# A nanobody against ribosomal protein S15

The surface this nanobody covers is a stretch of helix, with both charged and hydrophobic side chains, and the glycine-containing loop that follows it. The target is 30S ribosomal protein S15 from Acidobacteriota. None of these binders has been made or tested, so structures and outcomes alike are computed.

Target sequence: MAIKRDSLSRKLQSKADKMTEIEEQIEKLDDDVRRLKIEFDIYFNGGTKAPPHQSRASLEARIKRLNGNRDLSYARRYRLNSLISKYTAYRELWRRRLKAQGDDFI

Starting nanobody: QVQLQESGGGLVEAGGSLRLSCLGSGLISSLYYMGWFRQAPGKEREFVASIIGPDGRLNYADSVKGRFTISRDNAKNTVYLQMSSLKPEDTAVYYCAGAYEDGKWVWGQGTQVTVSS

The two are predicted to dock like this:
Amino acid sequence: MAIKRDSLSRKLQSKADKMTEIEEQIEKLDDDVRRLKIEFDIYFNGGTKAPPHQSRASLEARIKRLNGNRDLSYARRYRLNSLISKYTAYRELWRRRLKAQGDDFI
Amino acid sequence: QVQLQESGGGLVEAGGSLRLSCLGSGLISSLYYMGWFRQAPGKEREFVASIIGPDGRLNYADSVKGRFTISRDNAKNTVYLQMSSLKPEDTAVYYCAGAYEDGKWVWGQGTQVTVSS
């Protein structure tokens, strides 16, 4: 039973570490959505030469990966869905504004 | 809120060099974006160079690339624009600008750069 209890302790610690990593990724996603919006606003105000498409693509890849995780708690799923909704609204505004300039993005 | 003050403008001969400074009255490290813009008489204000984000990504207008260098010294609370191989077309009022993460902008008053032929 001692080996079984040690194995369970390691499994609980590993699961806690994984949940901490997921929480950190969602928090980082929230920060990155805010920062990407700022960078698009800066671009539209003439502050940079090109839109931040590399940062946008990287952010979208992280969103897709997190959205496919079926092990999220109910609270984390709810928060992630709220972030995705906010991001999707920003992305649509950026897409329309870029298209008006004669630009496109994927 | 940070206030920005440019200095280092003046008269310089074509082919010469000049360094502009942008001093903050508060921590410039609190700004997500720092940039230089210029406006020649009768023309629209145009982008020159910028530093953006925590990784300090640099951007330059095509007209100044290879001749101008933007840099930031947080210890001196100053952003620089090192200008070399100056041309009469570089004659303008140069403005320093910054932006916070919340989208608020701050602008300096400008410094005149005149490049004689």
């Amino acid at each position: 039973m001692a080996i079984k209890r040690d194995s369970l302790s390691r499994k609980l610690q590993s699961k806690a570490d994984k949940m901490t990593e997921i929480e950190e990724q969602i928090e980082k996603l929230d920060d990155d959505v805010r920062r990407l919006k700022i960078e698009f606003d800066i671009y539209f105000n003439g502050g940079t030469k090109a839109p931040p498409h590399q940062s946008r693509a990287s952010l979208e890849a992280r969103i897709k990966r997190l959205n496919g995780n079926r092990d999220l708690s109910y609270a984390r799923r709810y928060r992630l869905n709220s972030l995705i909704s906010k991001y999707t609204a920003y992305r649509e505004l950026w897409r329309r504004r870029l298209k008006a300039q004669g630009d496109d993005f994927i | 809120q940070v206030q920005l003050q440019e200095s280092g403008g003046g008269l310089v001969e074509a082919g010469g060099s000049l360094r502009l400074s942008c001093l903050g009255s508060g921590l410039i490290s609190s700004l997500y974006y720092m940039g230089w813009f210029r406006q020649a008489p009768g023309k629209e204000r145009e982008f020159v160079a910028s530093i953006i984000g925590p990784d300090g990504r640099l951007n330059y207008a095509d007209s100044v690339k290879g001749r101008f260098t933007i840099s930031r010294d947080n210890a001196k609370n100053t952003v620089y624009l090192q200008m070399s191989s100056l041309k009469p077309e570089d004659t303008a009022v140069y403005y320093c600008a910054g932006a916070y993460e919340d989208g608020k902008w701050v602008w300096g008053q400008g410094t005149q750069v005149t490049v004689s032929s």

Numbering runs sequentially along each chain, without an antibody scheme. Every swap is in the binder, and each candidate is built from and compared with the reference, the best design so far.

## CDR1 and CDR2 against the helix and loop

Binder Tyr33 lies against target Ile42 and Gly47, hydrogen-bonding to the Gly47 backbone, while binder Arg57 forms a salt bridge with target Glu39. Does p.Tyr33Pro + p.Arg57Pro damage binding? It does; predicted binding suffers badly. The candidate cannot be placed reliably on the target. Proline can supply neither interaction and may distort the backbone, but the two swaps cannot be judged separately.

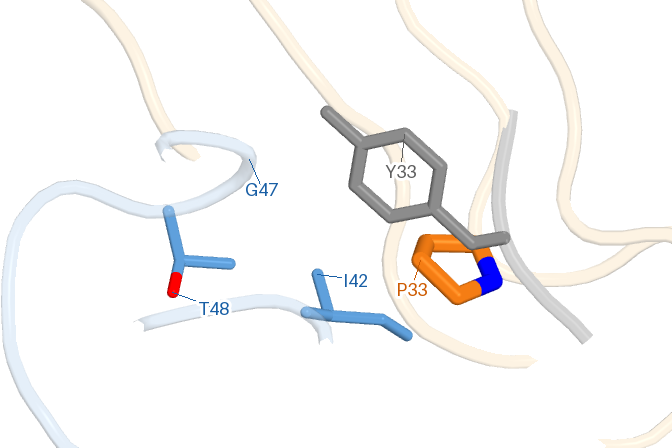
Here p.Tyr33Pro is overlaid on the earlier pose near Ile42, Gly47 and Thr48, with the old side chain gray, the new one orange and target residues blue. These views use one predicted model apiece and draw its polar contacts as dashes; the text goes by what most predictions agree on, which may be fewer bonds.

Binder Tyr32 rests against target Arg35, Ile38 and Glu39 and hydrogen-bonds to Glu39, the salt-bridge partner of Arg57. Is it true that p.Tyr32Asp + p.Arg57Lys would outperform the reference? No, it is predicted to underperform by a wide margin. Again no trustworthy pose emerges. Lysine keeps the positive charge, whereas aspartate removes a ring and brings a like charge toward Glu39, though either swap could contribute.

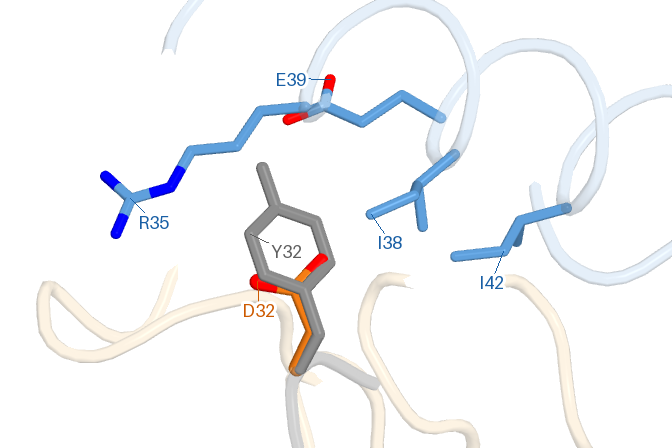
The p.Tyr32Asp swap is overlaid on the earlier pose, beside target Arg35, Ile38, Glu39 and Ile42.

Is p.Tyr32Leu, replacing that same ring and its bond to target Glu39, a neutral change? No, it is modelled as highly detrimental. This single swap leaves the binder's position uncertain. Leucine is hydrophobic but lacks the flat face and hydroxyl that seem to suit this partly charged patch.

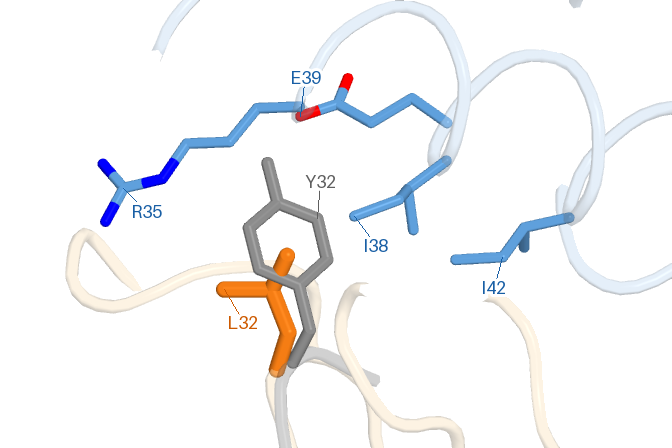
The p.Tyr32Leu swap is overlaid on the earlier pose, beside target Arg35, Ile38, Glu39 and Ile42.

Binder Ser50 only grazes Gly47 and Thr48 in the target loop. Is p.Ser50Tyr likely to strengthen binding? Yes, the predicted gain is large, and this candidate becomes the reference. Tyr50 settles against both residues, probably filling space that serine leaves empty. Glycine has no side chain, so a ring can lie close to its backbone. Elsewhere, binder Ala99 gains contact with target Ile42, while binder Ile52 loses Ile42 and binder Glu101 loses Ile38.

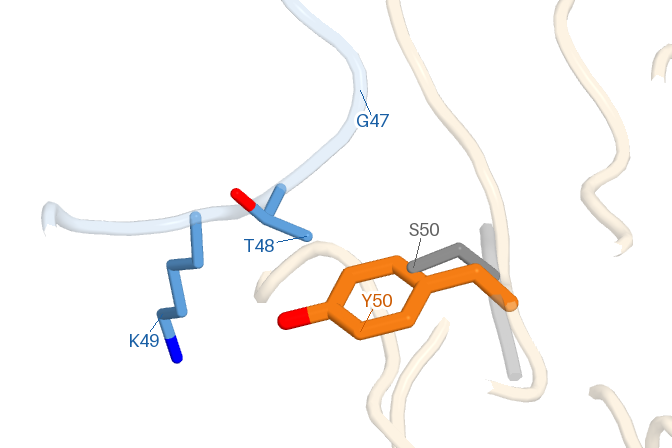
The p.Ser50Tyr swap is shown with target Gly47, Thr48 and Lys49.

## The helix face

With Ala99 in CDR3 now touching target Ile42, is it true that p.Ala99Val binds less tightly than the reference? No, it is predicted to bind more tightly, and it is carried forward. Val99 keeps the contact, and its extra methyl groups plausibly fit the isoleucine more snugly. Binder Glu101 adds a backbone hydrogen bond to target Arg34, while Tyr32 lets go of Ile38.

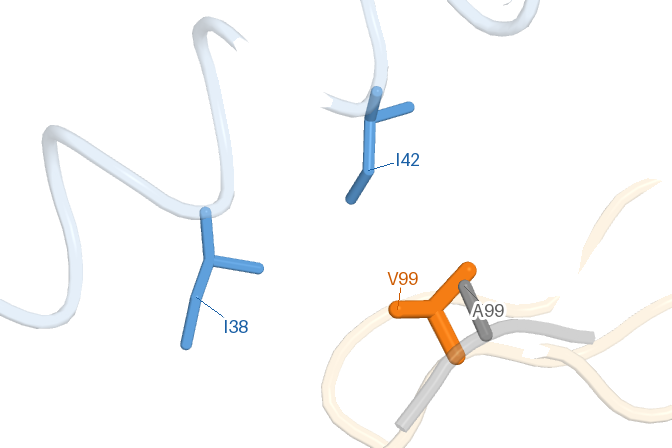
The p.Ala99Val swap is shown with target Ile38 and Ile42.

Binder Tyr32 still touches target Arg35 and bonds to Glu39, and binder Glu101 forms salt bridges with Arg34 and Arg35. How does p.Tyr32Phe + p.Glu101Arg affect recognition of the target? Predicted recognition suffers. Phe32 touches Ile38, Glu39 and Ile42 but has no hydroxyl to bond with. Arg101 retains the backbone bond but loses both salt bridges, and binder Ile52 loses Glu39. The missing hydroxyl and the positive charge beside two arginines are both plausible costs.

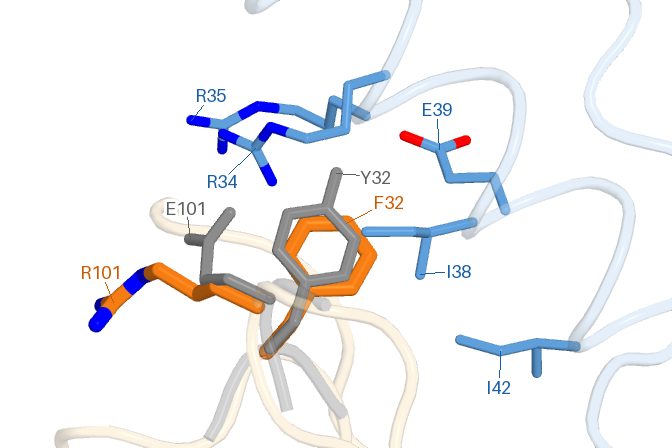
The p.Tyr32Phe + p.Glu101Arg swaps are shown with target Arg34, Arg35, Ile38, Glu39 and Ile42.

In the reference, binder Ile52 leans on target Glu39. Does p.Ile52Val harm binding? It does; modelled binding weakens. Valine still reaches Glu39, so the contacts offer no clear explanation, although one carbon fewer may loosen the fit.

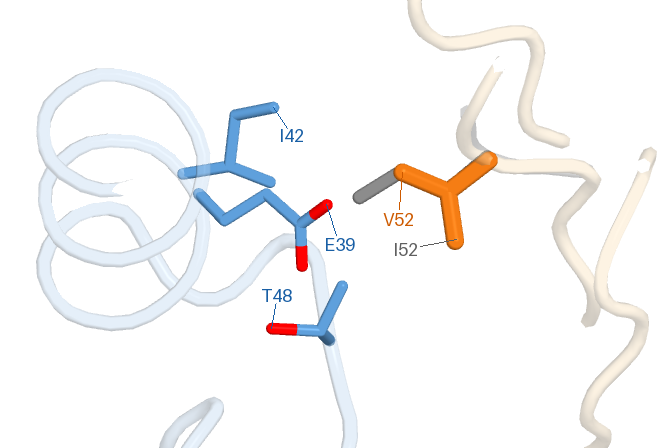
The p.Ile52Val swap is shown with target Glu39, Ile42 and Thr48.

Binder Met34 has no lasting contact with the target, and binder Tyr100 only brushes target Ile38. Would p.Met34Thr + p.Tyr100Asp outperform the reference? Yes, it is predicted to, and both swaps enter the new reference. Thr34 and Asp100 engage the target no more than their predecessors, so contacts do not explain the gain, and neither swap can take the credit alone.

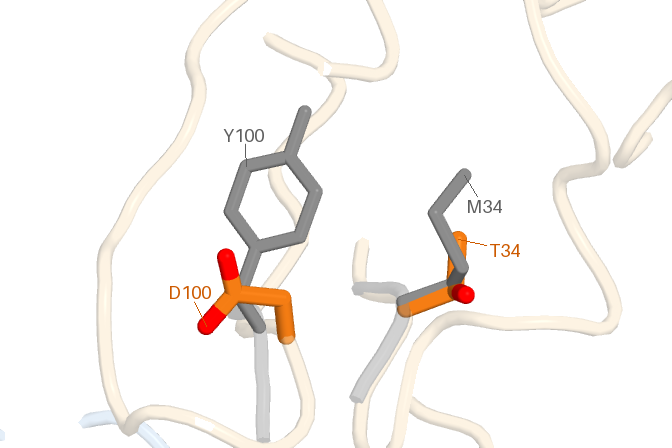
The p.Met34Thr + p.Tyr100Asp swaps are shown, with no target residue close enough to draw.

## Around the target loop

Binder Tyr50 covers target Gly47 and Thr48 and by now hydrogen-bonds to the Lys49 backbone, while binder Gly103 skims target Ile38. Is p.Tyr50Ser + p.Gly103Ser neutral for binding? No, it is computed to be detrimental. Ser103 gains a hydrogen bond to target Asp41, but Ser50 hardly reaches the loop. Binder Tyr33 and Phe47 also lose Thr48, and binder Tyr60 loses its backbone bond to Lys49. The ring at position 50 appears to support its neighbours, though Ser103 may share in the decline.

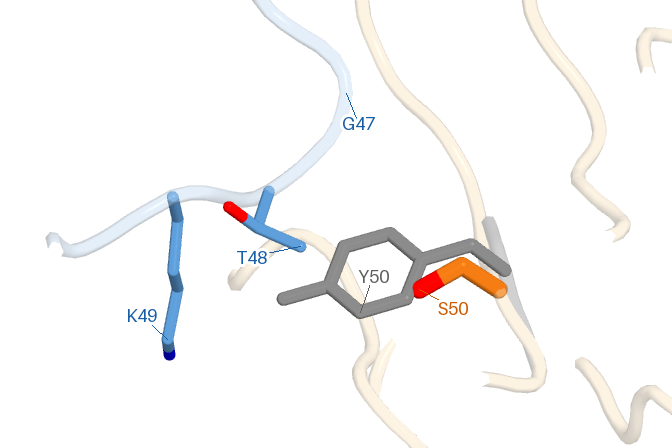
The p.Tyr50Ser swap is shown with target Gly47, Thr48 and Lys49.

Binder Tyr33 spans target Ile42, Gly47 and Thr48, with a hydrogen bond to the Gly47 backbone. Is p.Tyr33Phe likely to strengthen binding? No, it is expected to weaken it greatly. Phe33 retains only Ile42, and Tyr50 loses its bond to Lys49, although Tyr32 regains Ile38. Since only a hydroxyl is removed, that group probably anchors the target loop against the binder.

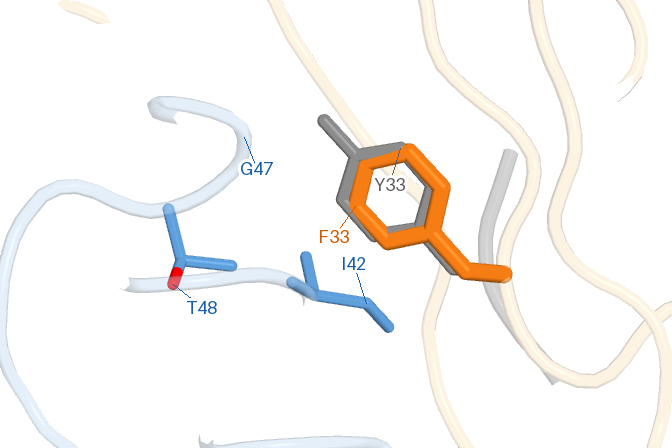
The p.Tyr33Phe swap is shown with target Ile42, Gly47 and Thr48.

## CDR3 and its neighbours

Binder Tyr32 sits on target Arg35 and Glu39, and binder Val99 on Ile42. Does p.Tyr32Gly + p.Val99Pro bind less tightly than the reference? Yes, far less tightly in the prediction. The pose shifts: Gly32 makes no stable contact, Pro99 moves to Ile38, and Tyr33 loses Gly47 and Thr48. Binder Leu31 now meets Arg34 and Tyr50 meets Ile42, apparently without compensating. Either the lost ring or the proline could unseat the binder.

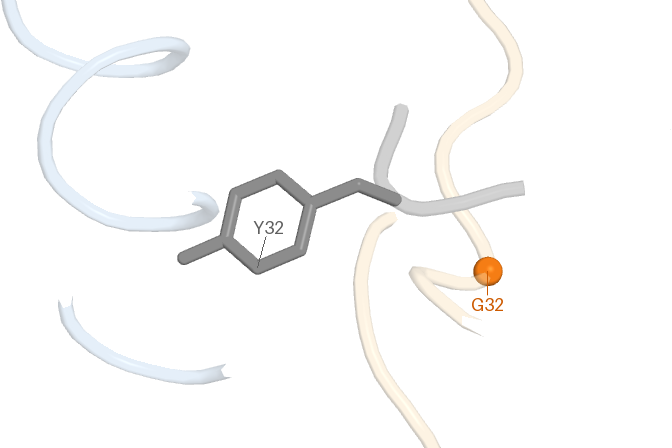
For p.Tyr32Gly, the earlier binder is overlaid on the new pose, with no target residue close enough to draw.

What does p.Val99Ala, trimming the side chain that meets target Ile42, do to recognition? Modelled recognition declines. Alanine still touches Ile42, and Tyr32 picks up Ile38 again. This mirrors the earlier swap at position 99 and suggests that valine fills the space better.

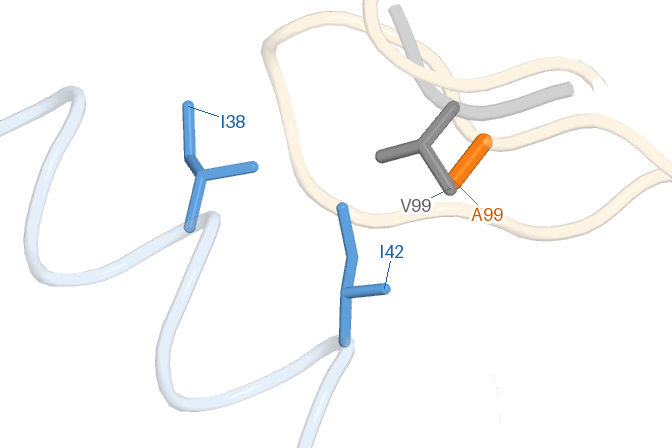
The p.Val99Ala swap is shown with target Ile38 and Ile42.

Beside Val99 and its Ile42 contact, binder Asp100 lies at the fringe of target Ile38. Does p.Val99Phe + p.Asp100Trp damage binding? It does, and the predicted loss is large. Phe99 reaches both isoleucines and Tyr32 gains Ile38, while Trp100 finds no consistent partner. At the target loop, Tyr50 loses Gly47, and both Tyr50 and Tyr60 lose their bonds to Lys49. The added bulk, from either swap, may lever the binder away from the loop.

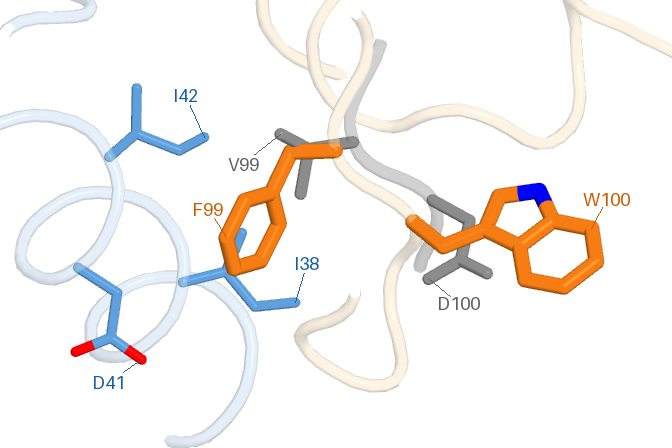
The p.Val99Phe + p.Asp100Trp swaps are shown with target Ile38, Asp41 and Ile42.

Binder Asp102 makes only glancing contact with target Ile38. Would p.Asp102Gly outperform the reference? No, the two are predicted to roughly tie, and the reference keeps Asp102. Glycine is just as peripheral, suggesting that this side chain contributes little.

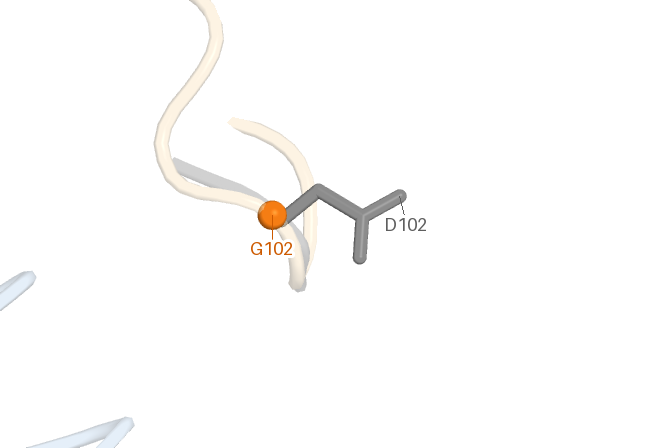
The p.Asp102Gly swap is shown, with no target residue close enough to draw.

## CDR2 between helix and loop

Binder Tyr50 holds target Gly47, Thr48 and Lys49, while binder Ile52 rests on Glu39. Is p.Tyr50Ile + p.Ile52Gly a neutral change? No, the modelled effect is severely detrimental. No dependable pose is found. Removing both the ring and the isoleucine side chain at 52 probably strips support from loop and helix together.

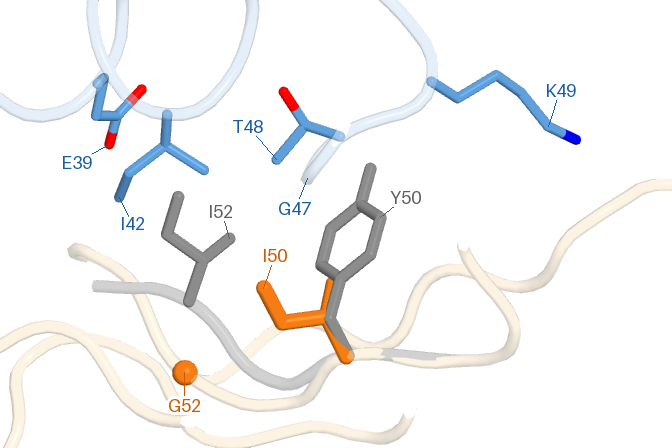
The p.Tyr50Ile + p.Ile52Gly swaps are overlaid on the earlier pose, near target Glu39, Ile42, Gly47, Thr48 and Lys49.

Binder Pro54 scarcely reaches target Arg35, and binder Gly103 scarcely reaches Ile38. Is p.Pro54Leu + p.Gly103Ser likely to strengthen binding? No, the prediction is weaker binding. Leu54 lies against Arg35 and Ser103 again bonds to Asp41, so the new contacts do not account for the result. Replacing proline or glycine may disturb the shape of a binder loop.

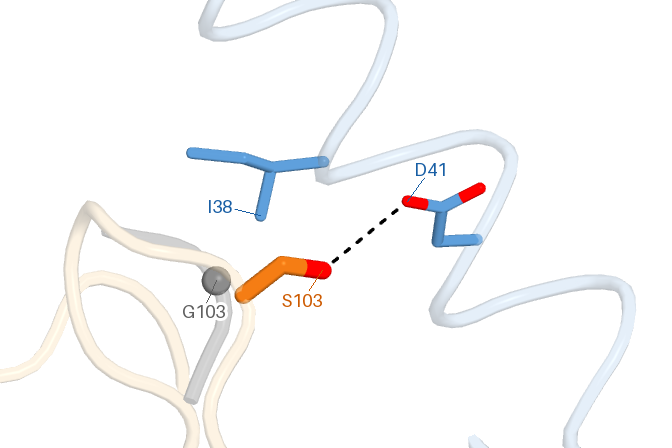
The p.Gly103Ser swap is shown with target Ile38 and Asp41.

## The whole interface

The best design is p.Met34Thr + p.Ser50Tyr + p.Ala99Val + p.Tyr100Asp. Its interface is modelled with confidence, and its predicted binding is far better than that of the starting nanobody.

Final nanobody: QVQLQESGGGLVEAGGSLRLSCLGSGLISSLYYTGWFRQAPGKEREFVAYIIGPDGRLNYADSVKGRFTISRDNAKNTVYLQMSSLKPEDTAVYYCAGVDEDGKWVWGQGTQVTVSS

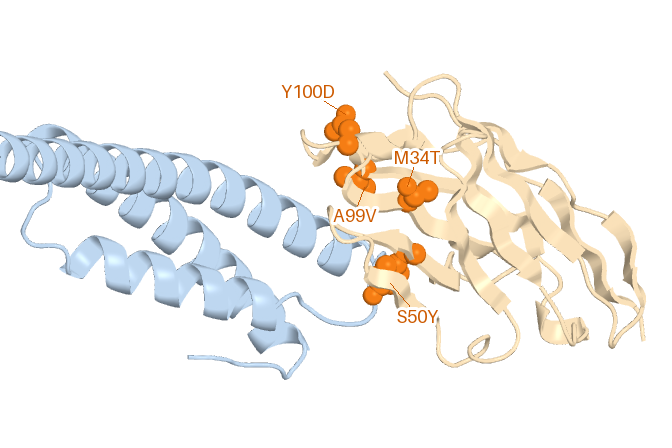
The final complex has the target in pale blue, the binder in pale orange and the side chains that differ from the start as orange spheres.

At the target's Gly47–Lys49 loop, the predictions favor tyrosines at binder positions 33 and 50, offering both rings and hydrogen bonds to the backbone. Framework residues Phe37, Phe47, Tyr60 and Asp62 complete that contact, though none is varied here.

On the helix, they favor a modest hydrophobic side chain, valine, at binder position 99 against target Ile42, which Trp105 also touches. Target Glu39 is best met by binder Tyr32 and Ile52. The salt bridges from binder Arg57 to Glu39, and from binder Glu101 to Arg34 and Arg35, look worth keeping, although neither position is changed alone. Thr34 and Asp100 help as a pair, for reasons that remain unclear.

The predictions argue against removing the Tyr33 hydroxyl, losing the rings at 32 or 50, shrinking 52 or 99, and enlarging 99 and 100 together. Extra contacts at the rim are no guarantee of improvement, especially when the hold on the target loop loosens.